# Problems in Binding Ribosomal Protein L25

The target is 50S ribosomal protein L25 from Actinomycetes.

Target sequence: MSEEIKLVVQQRTEFGKGAARRARRAGKIPAVLYGHGTEPKHLSLPAIEFARVIREHGRNAVLTLDIEGDKPQLALTKSIQVHPLKNYIEHVDLLLGQRGERVGGKGPGPF

Starting binder, the first incumbent: SEVEEKFEELIARFRREGEDDEALWRLMVAYIEEVEEELGGEGEEAEEEIDDLYALAMRYMWLLIVLPEQ

This is the structural model for those sequences.
């Protein structure tokens, strides 16, 4: 039985050293959500909840992003970037999914 | 280091008490805030030291959650 994997996220409107510090203190990971032909959306992910998703469902799970101030979006984790020296998660790339699609992401594959 | 020992102590307490990992994160943050107050927050070097502590805490949380105790 497939369960919806929901992640409440916030849009990022501030950047730079001070904003990054405040985000890390709040337990957030910077992320970008993009899709074919759409404008990139810059998000903050709850790091601990995201880690649970990775543990329980793996990196290939389809996420329902509950974006504060916007409509929910389906997303796939494209990449997780780790700082090479300090070993913390620096950034996450998310690919926009579409409702009604049943293949693992919109890969070209046998479809 | 003394900070690493503190974080390991908090993790051990978390495991004994069965609290959620968000509570553990808040305890780590509270400790870092105490360290920040002691440092006085002078200049970019002090801020970078504190940033490194938050990075370290998140590293512990990530390892704890993704690679749980067997």

Every structure here is modelled, and every verdict on binding comes from a computed prediction, not a measurement.

## Glu44Tyr and Pro68Phe

Problem: In the incumbent, the binder's Glu44, on helix 3, only grazes the target's Lys17. The binder's Pro68, in the loop after that helix, rests against the target's Arg55. Does this pair of substitutions weaken or strengthen binding to the target?

Solution: It weakens it, by prediction, and the incumbent stays. Neither Tyr44 nor Phe68 keeps a steady contact with the target. The binder's Glu22 now packs on the target's Arg52 but also sits near its Glu49, and that closeness of like charges may add to the cost.

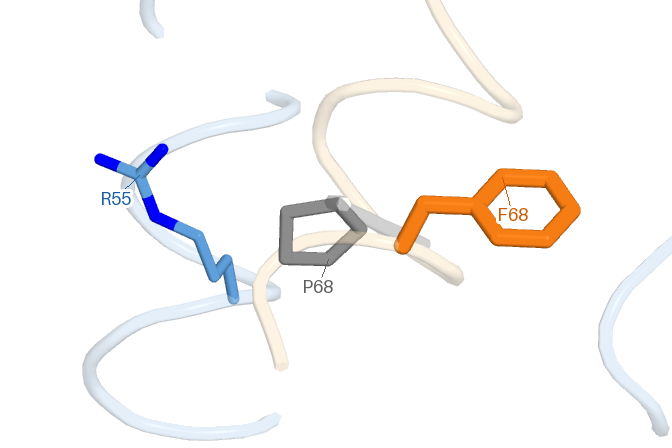
Close-up of Pro68Phe, with the old side chain gray, the new one orange and the target's Arg55 blue. Throughout, dashed lines are the polar contacts of just the one model drawn; a bond that most other predictions lack is treated as absent in the text.

## Glu22Gln, Asp51Ser and Ile65Leu

Problem: The binder's Glu22, on helix 2, lies against the target's Ile48. On helix 3, the binder's Asp51 packs on and forms a salt bridge with the target's Arg24, while Ile65 packs on Ile48, Ala51 and Arg52. Would these three substitutions likely compromise the binder's hold on the target?

Solution: Yes, the hold is predicted to loosen, and the incumbent stays. Gln22 merely brushes Ile48. Ser51 keeps a hydrogen bond to Arg24 but no salt bridge. Leu65 still packs on Ile48 and Ala51, and its backbone hydrogen-bonds to the target's Arg55, though Pro68 loses its own contact there. Giving up Asp51's negative charge beside an arginine is a plausible cause, but the three changes can't be separated.

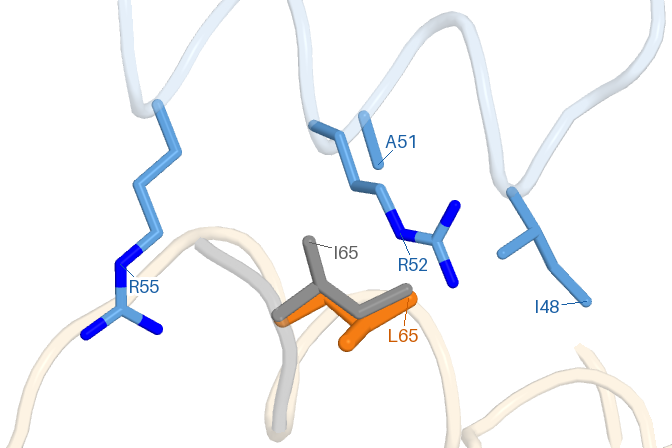
Close-up of Ile65Leu beside the target's Ile48, Ala51, Arg52 and Arg55.

## Glu44Ala and Tyr54Arg

Problem: The binder's Glu44 still only grazes the target's Lys17. Tyr54, also on the binder's helix 3, packs on the target's Arg24 and Arg25 and hydrogen-bonds to Arg25. What consequence do these substitutions have for the binding of the binder to the target?

Solution: Binding becomes much weaker, according to the prediction, so the incumbent stays. The model no longer settles on a reliable placement, leaving no new contacts to read. Arg54 would bring positive charge towards two target arginines, and that repulsion probably hurts.

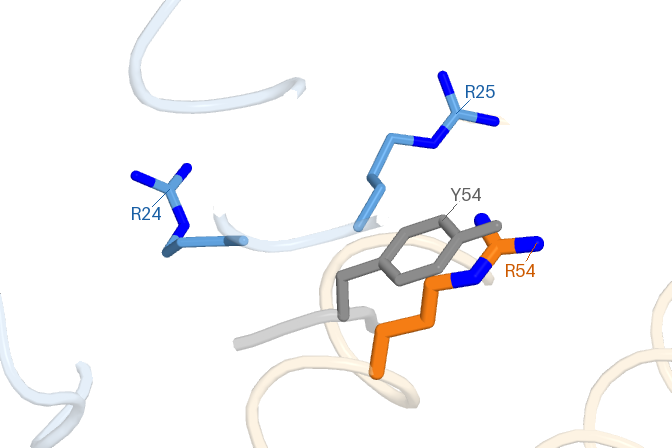
Close-up of Tyr54Arg beside the target's Arg24 and Arg25.

## Trp25Gln and Tyr54Gln

Problem: The binder's Trp25, on helix 2, packs on the target's Gly27 and Ile48. Tyr54 holds the same two arginines as before. Say whether replacing both aromatic residues with glutamine raises binding.

Solution: It doesn't; predicted binding drops sharply, and the incumbent stays. Again the binder has no dependable modelled position. Glutamine offers neither the aromatic surface nor the bulk of the residues it replaces, which likely matters, though the pair doesn't show which loss is worse.

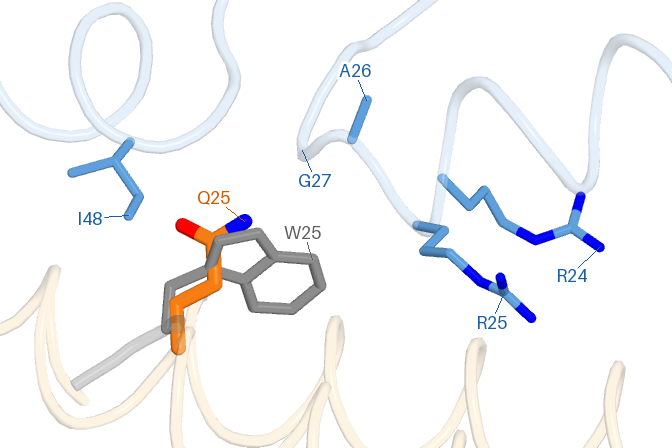
Close-up of Trp25Gln beside the target's Arg24, Arg25, Ala26, Gly27 and Ile48.

## Glu22Arg and Val29Ile

Problem: The binder's Glu22 packs on the target's Ile48. Val29, further along helix 2, has only a marginal contact with the target's Arg25. If we make these substitutions, do we lose affinity?

Solution: Yes, affinity is predicted to fall, and the incumbent stays. Arg22 gains a salt bridge with the target's Glu49 but comes close to its Arg52, where like charges probably offset the gain. Ile29 has no steady contact, and the binder's Met61 loses its packing on Ile48.

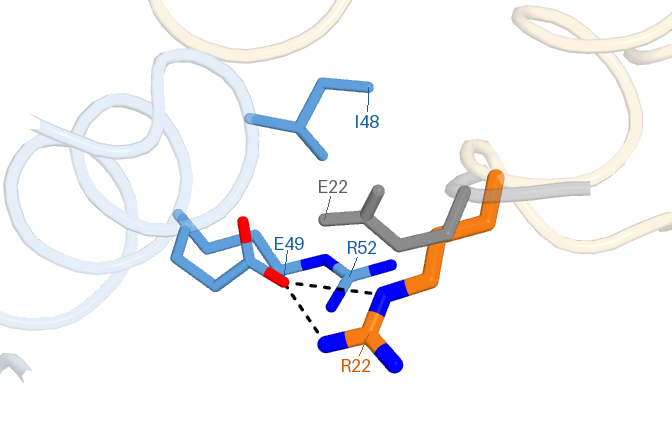
Close-up of Glu22Arg beside the target's Ile48, Glu49 and Arg52.

## Val3Thr and Met58Asn

Problem: The binder's Val3, on helix 1, has no steady contact with the target. Met58, on helix 3, packs on the target's Gly27 and Ala47. Is binding to the target worse or better with these substitutions?

Solution: Better, the prediction says, and this design becomes the incumbent. Asn58 exchanges the packing for a side-chain hydrogen bond to the backbone of the target's Arg24. Elsewhere, the binder's Glu48 gains a salt bridge with Lys17. The polar Asn58 is the likelier contributor, since Thr3 still touches nothing, but the two were not tried apart.

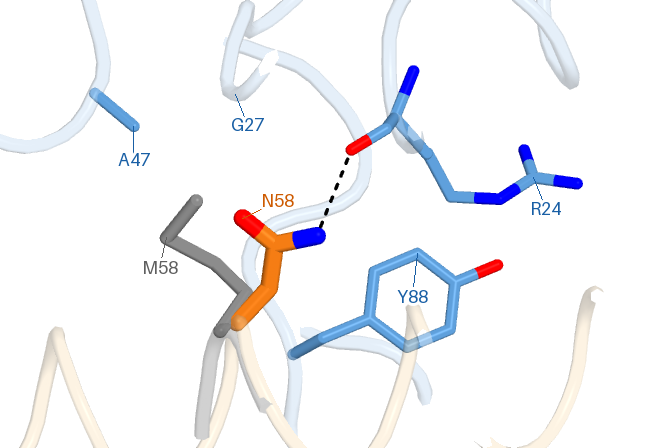
Close-up of Met58Asn beside the target's Arg24, Gly27, Ala47 and Tyr88.

## Glu22Asp and Glu36Leu

Problem: The binder's Glu22 packs on the target's Ile48. Glu36, near the end of helix 2, lightly touches the target's Arg25. Do these substitutions weaken or strengthen binding to the target?

Solution: They weaken it greatly, by prediction, and the incumbent stays. No trustworthy pose emerges, so contacts can't explain the result. Asp22 keeps the charge but is shorter, while Leu36 removes a negative charge near an arginine; either could contribute.

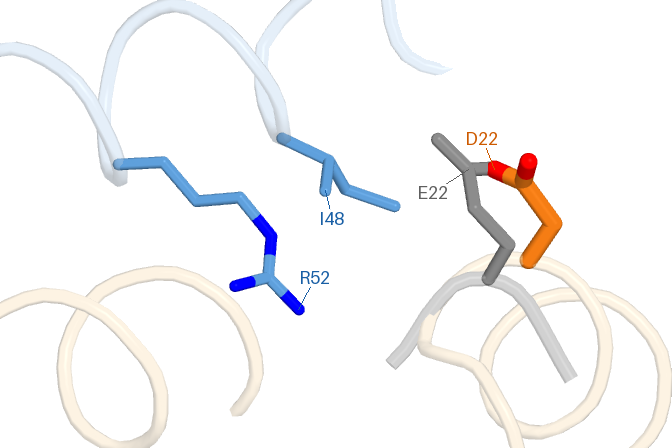
Close-up of Glu22Asp beside the target's Ile48 and Arg52.

## Glu22Asn and Ala55Pro

Problem: The binder's Glu22 packs on the target's Ile48, and Ala55, in the middle of helix 3, packs on the target's Tyr88. Would these substitutions likely compromise the binder's hold on the target?

Solution: Yes, severely, if the prediction holds, and the incumbent stays. The modelled interface is too uncertain to yield contacts. Proline tends to break a helix when placed mid-way along it, so Pro55 is a reasonable suspect, although Asn22 arrives with it.

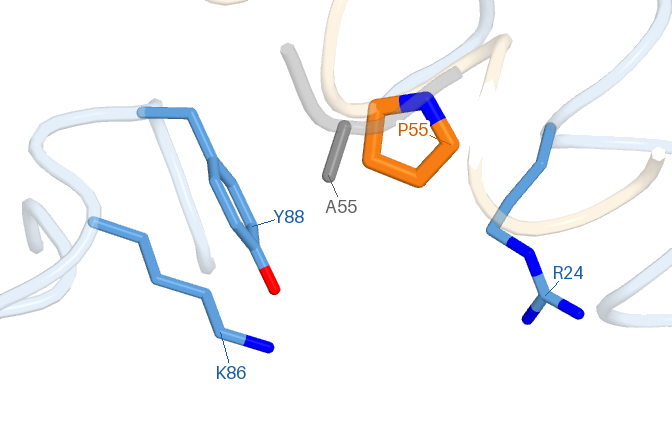
Close-up of Ala55Pro beside the target's Arg24, Lys86 and Tyr88.

## Ala55Gln and Trp62Phe

Problem: The binder's Ala55 packs on the target's Tyr88. Trp62, further along helix 3, packs on the target's Phe50, Ala51, Ile54, Ile80 and Ile89. What consequence do these substitutions have for the binding of the binder to the target?

Solution: Binding becomes weaker in the prediction, and the incumbent stays. Gln55 keeps Tyr88 and adds a hydrogen bond to Lys86, but Phe62 reaches only Ala51 and Ile89. The binder's Glu47 swaps its bonds with Arg25 for a salt bridge with Arg21, and Glu48 loses Lys17. Phe62 probably gives up packing surface without any polar contact in return.

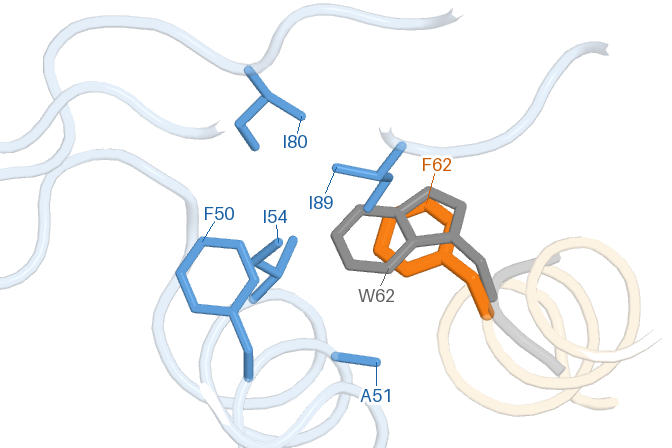
Close-up of Trp62Phe beside the target's Phe50, Ala51, Ile54, Ile80 and Ile89.

## Glu44Pro and Glu47His

Problem: In the incumbent, the binder's Glu44 now forms salt bridges with the target's Lys17 and Arg21. Glu47, one turn along helix 3, forms a salt bridge with Arg25, and its backbone hydrogen-bonds to the same residue. Say whether these substitutions raise binding.

Solution: They don't; they are predicted to lower it by a large margin, and the incumbent stays. Pro44 and His47 hold no steady contact, and Glu48's salt bridge with Lys17 goes too. The likely reason is the loss of negative charge facing a basic patch.

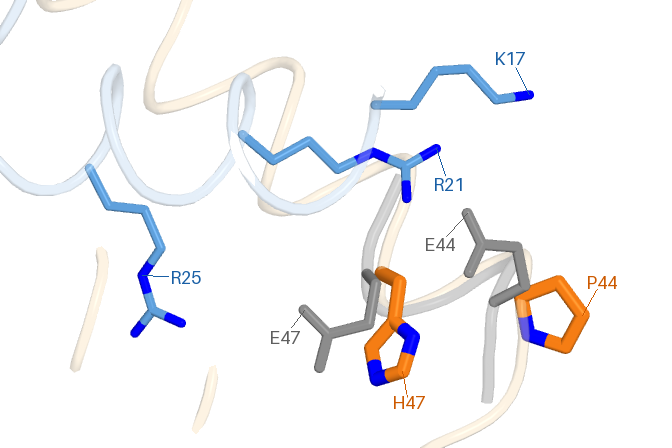
Close-up of Glu47His and Glu44Pro beside the target's Lys17, Arg21 and Arg25.

## Glu44Asn and Pro68Ala

Problem: The binder's Glu44 bridges the target's Lys17 and Arg21, and Pro68 packs on the target's Arg55. If we make these substitutions, do we lose affinity?

Solution: Yes, a large loss is predicted, and the incumbent stays. Asn44 makes no steady contact, and Ala68 has only a faint one with Arg55. Glu48 loses Lys17, and Trp62 loses Ile80. Asparagine is polar but uncharged, so it probably can't replace glutamate's attraction to the basic residues.

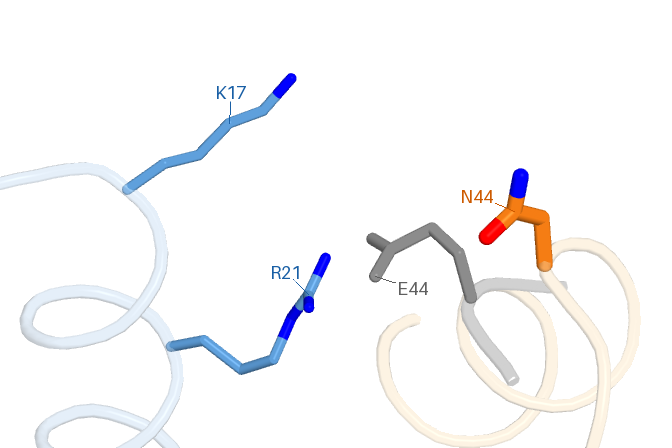
Close-up of Glu44Asn beside the target's Lys17 and Arg21.

## Glu44Tyr and Arg59Met

Problem: The binder's Glu44 still bridges Lys17 and Arg21. Arg59, on helix 3, packs on the target's Asn87 and Tyr88. Is binding to the target worse or better with these substitutions?

Solution: Worse, according to the model, and the incumbent stays. Tyr44 finds no steady contact, Met59 keeps Asn87 but not Tyr88, and Glu48 loses its salt bridge with Lys17. The lost charge at position 44 is again a likely factor, but Met59's share is unknown.

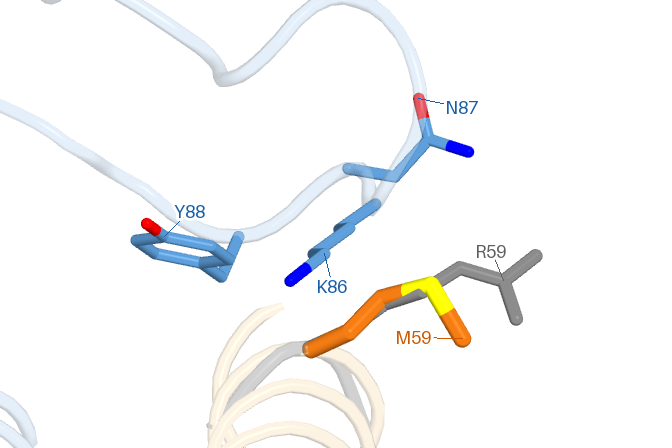
Close-up of Arg59Met beside the target's Lys86, Asn87 and Tyr88.

## Asp21Tyr, Ala55Ile and Trp62Tyr

Problem: The binder's Asp21, on helix 2, forms a salt bridge with the target's Arg52. Ala55 packs on the target's Tyr88, and Trp62 packs on Phe50, Ala51, Ile54, Ile80 and Ile89. Do these substitutions weaken or strengthen binding to the target?

Solution: They strengthen it, by prediction, and this design becomes the incumbent. Tyr21 packs on Ile48 and Arg52 and hydrogen-bonds to Arg55. Ile55 reaches Arg24, Lys86 and Tyr88. Tyr62 packs on Val82 and Ile89 and hydrogen-bonds to the target's Arg59. Some contacts made by the binder's Glu47, Glu48 and Ile50 disappear. Larger or mixed polar and aromatic side chains probably help, but the credit is shared.

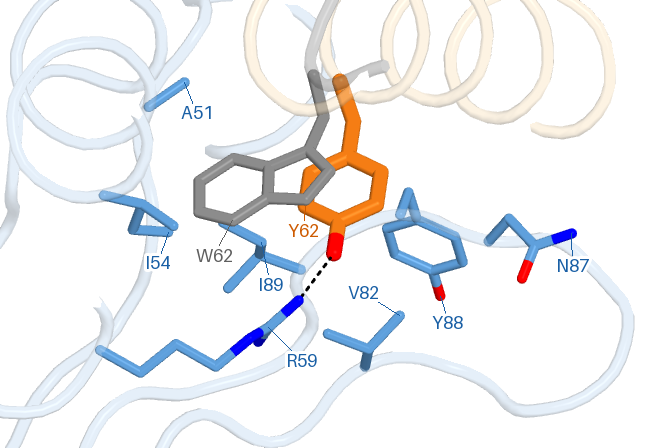
Close-up of Trp62Tyr beside the target's Ala51, Ile54, Arg59, Val82, Asn87, Tyr88 and Ile89.

## Trp25Gln and Ile50Gln

Problem: The binder's Trp25 packs on the target's Gly27 and Ile48. Ile50, on helix 3, has a marginal contact with the target's Arg25. Would these substitutions likely compromise the binder's hold on the target?

Solution: Yes, very much so in the prediction, and the incumbent stays. The model can't place the binder with confidence. Losing tryptophan's broad aromatic surface is the likelier cause, as Ile50 contributes little contact.

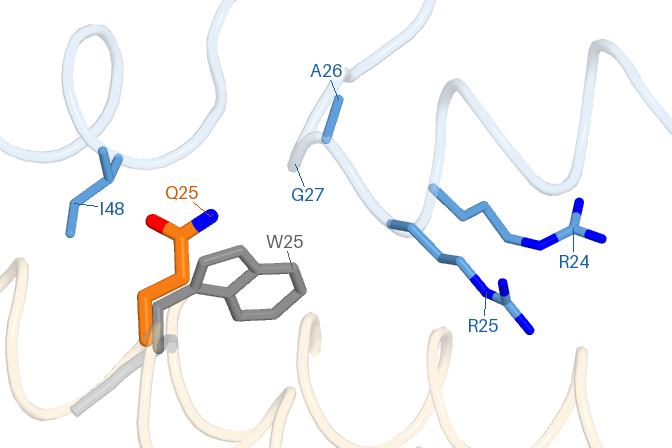
Close-up of Trp25Gln beside the target's Arg24, Arg25, Ala26, Gly27 and Ile48.

## Tyr21Asp and Ile65Phe

Problem: The binder's Tyr21 packs on the target's Ile48 and Arg52 and hydrogen-bonds to Arg55. Ile65 packs on Ile48, Ala51 and Arg52. What consequence do these substitutions have for the binding of the binder to the target?

Solution: Binding becomes far weaker, the prediction says, and the incumbent stays. Asp21 packs on Ile48 and regains the salt bridge with Arg52, yet Phe65 keeps only Ala51. The binder's Val66 loses Ile54, and Pro68 loses Arg55. Phenylalanine is probably too bulky for the place isoleucine fills.

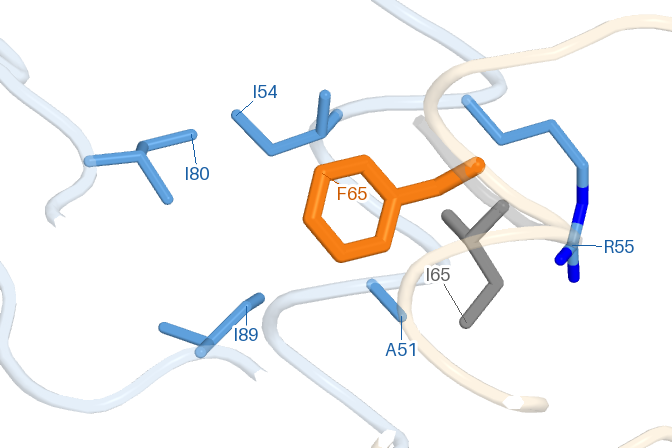
Close-up of Ile65Phe, the old binder laid onto the new pose, beside the target's Ala51, Ile54, Arg55, Ile80 and Ile89.

## Glu47Met and Arg59Gly

Problem: In the incumbent, the binder's Glu47 has just a slight contact with the target's Arg21. The binder's Arg59 packs on the target's Lys86 and Asn87. Say whether these substitutions raise binding.

Solution: They do, by prediction, and this design becomes the incumbent. Met47 touches Arg21 as lightly as before, and Gly59 makes only slight contacts with Lys86, Asn87 and Tyr88. The binder's Glu33 gains a salt bridge with Arg25, and Leu63 packs on Asn87. Removing Arg59's positive charge beside Lys86 may help, but the pair isn't separated.

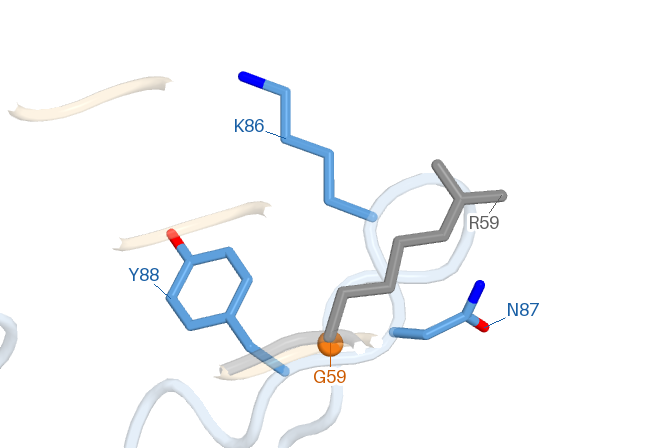
Close-up of Arg59Gly beside the target's Lys86, Asn87 and Tyr88.

## The Final Design

This last incumbent is the best design overall, predicted to bind far better than the start. It carries Val3Thr, Asp21Tyr, Glu47Met, Ala55Ile, Met58Asn, Arg59Gly and Trp62Tyr.

Final binder sequence: SETEEKFEELIARFRREGEDYEALWRLMVAYIEEVEEELGGEGEEAMEEIDDLYILANGYMYLLIVLPEQ

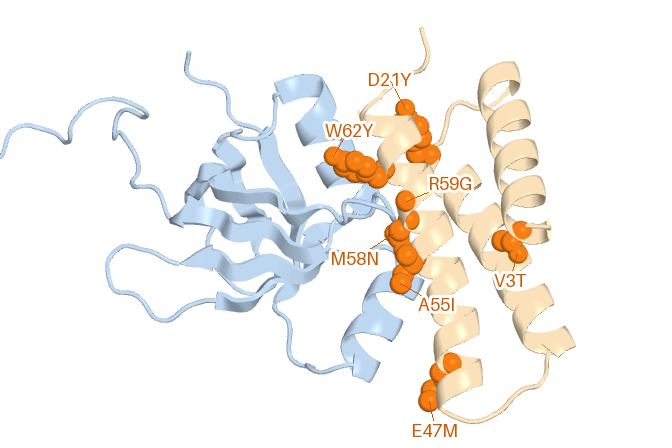
The whole final complex, with the target pale blue, the binder pale orange and the side chains that differ from the start as orange spheres.

## What This Target Wants from a Binder

The predictions favor acidic side chains facing the target's Lys17, Arg21, Arg24 and Arg25. In the final model, the binder's Glu33, Glu36, Glu44 and Asp51 do this work. Every replacement of Glu44 accompanies a predicted loss, though always alongside another change. Position 47 is more tolerant: methionine appears in a winning design once glutamate's firm contacts have gone.

They also favor aromatic residues at binder positions 25 and 54. Glutamine at 25 fails with two different partners, and neither arginine nor glutamine succeeds at 54. Tyrosine suits positions 21 and 62, while phenylalanine at 62 falls in a losing pair. Keep isoleucine at 65, since both leucine and phenylalanine accompany losses, and Glu22, whose four replacements all do. At 55, isoleucine is favored and proline is best avoided. Asn58 and Gly59 belong to winning combinations, so their separate value remains open, as does that of Pro68, whose two replacements both came in losing pairs.

Above all, avoid placing new positive charge against the target's arginines, or trading broad packing for small or uncharged polar side chains without a clear contact in return.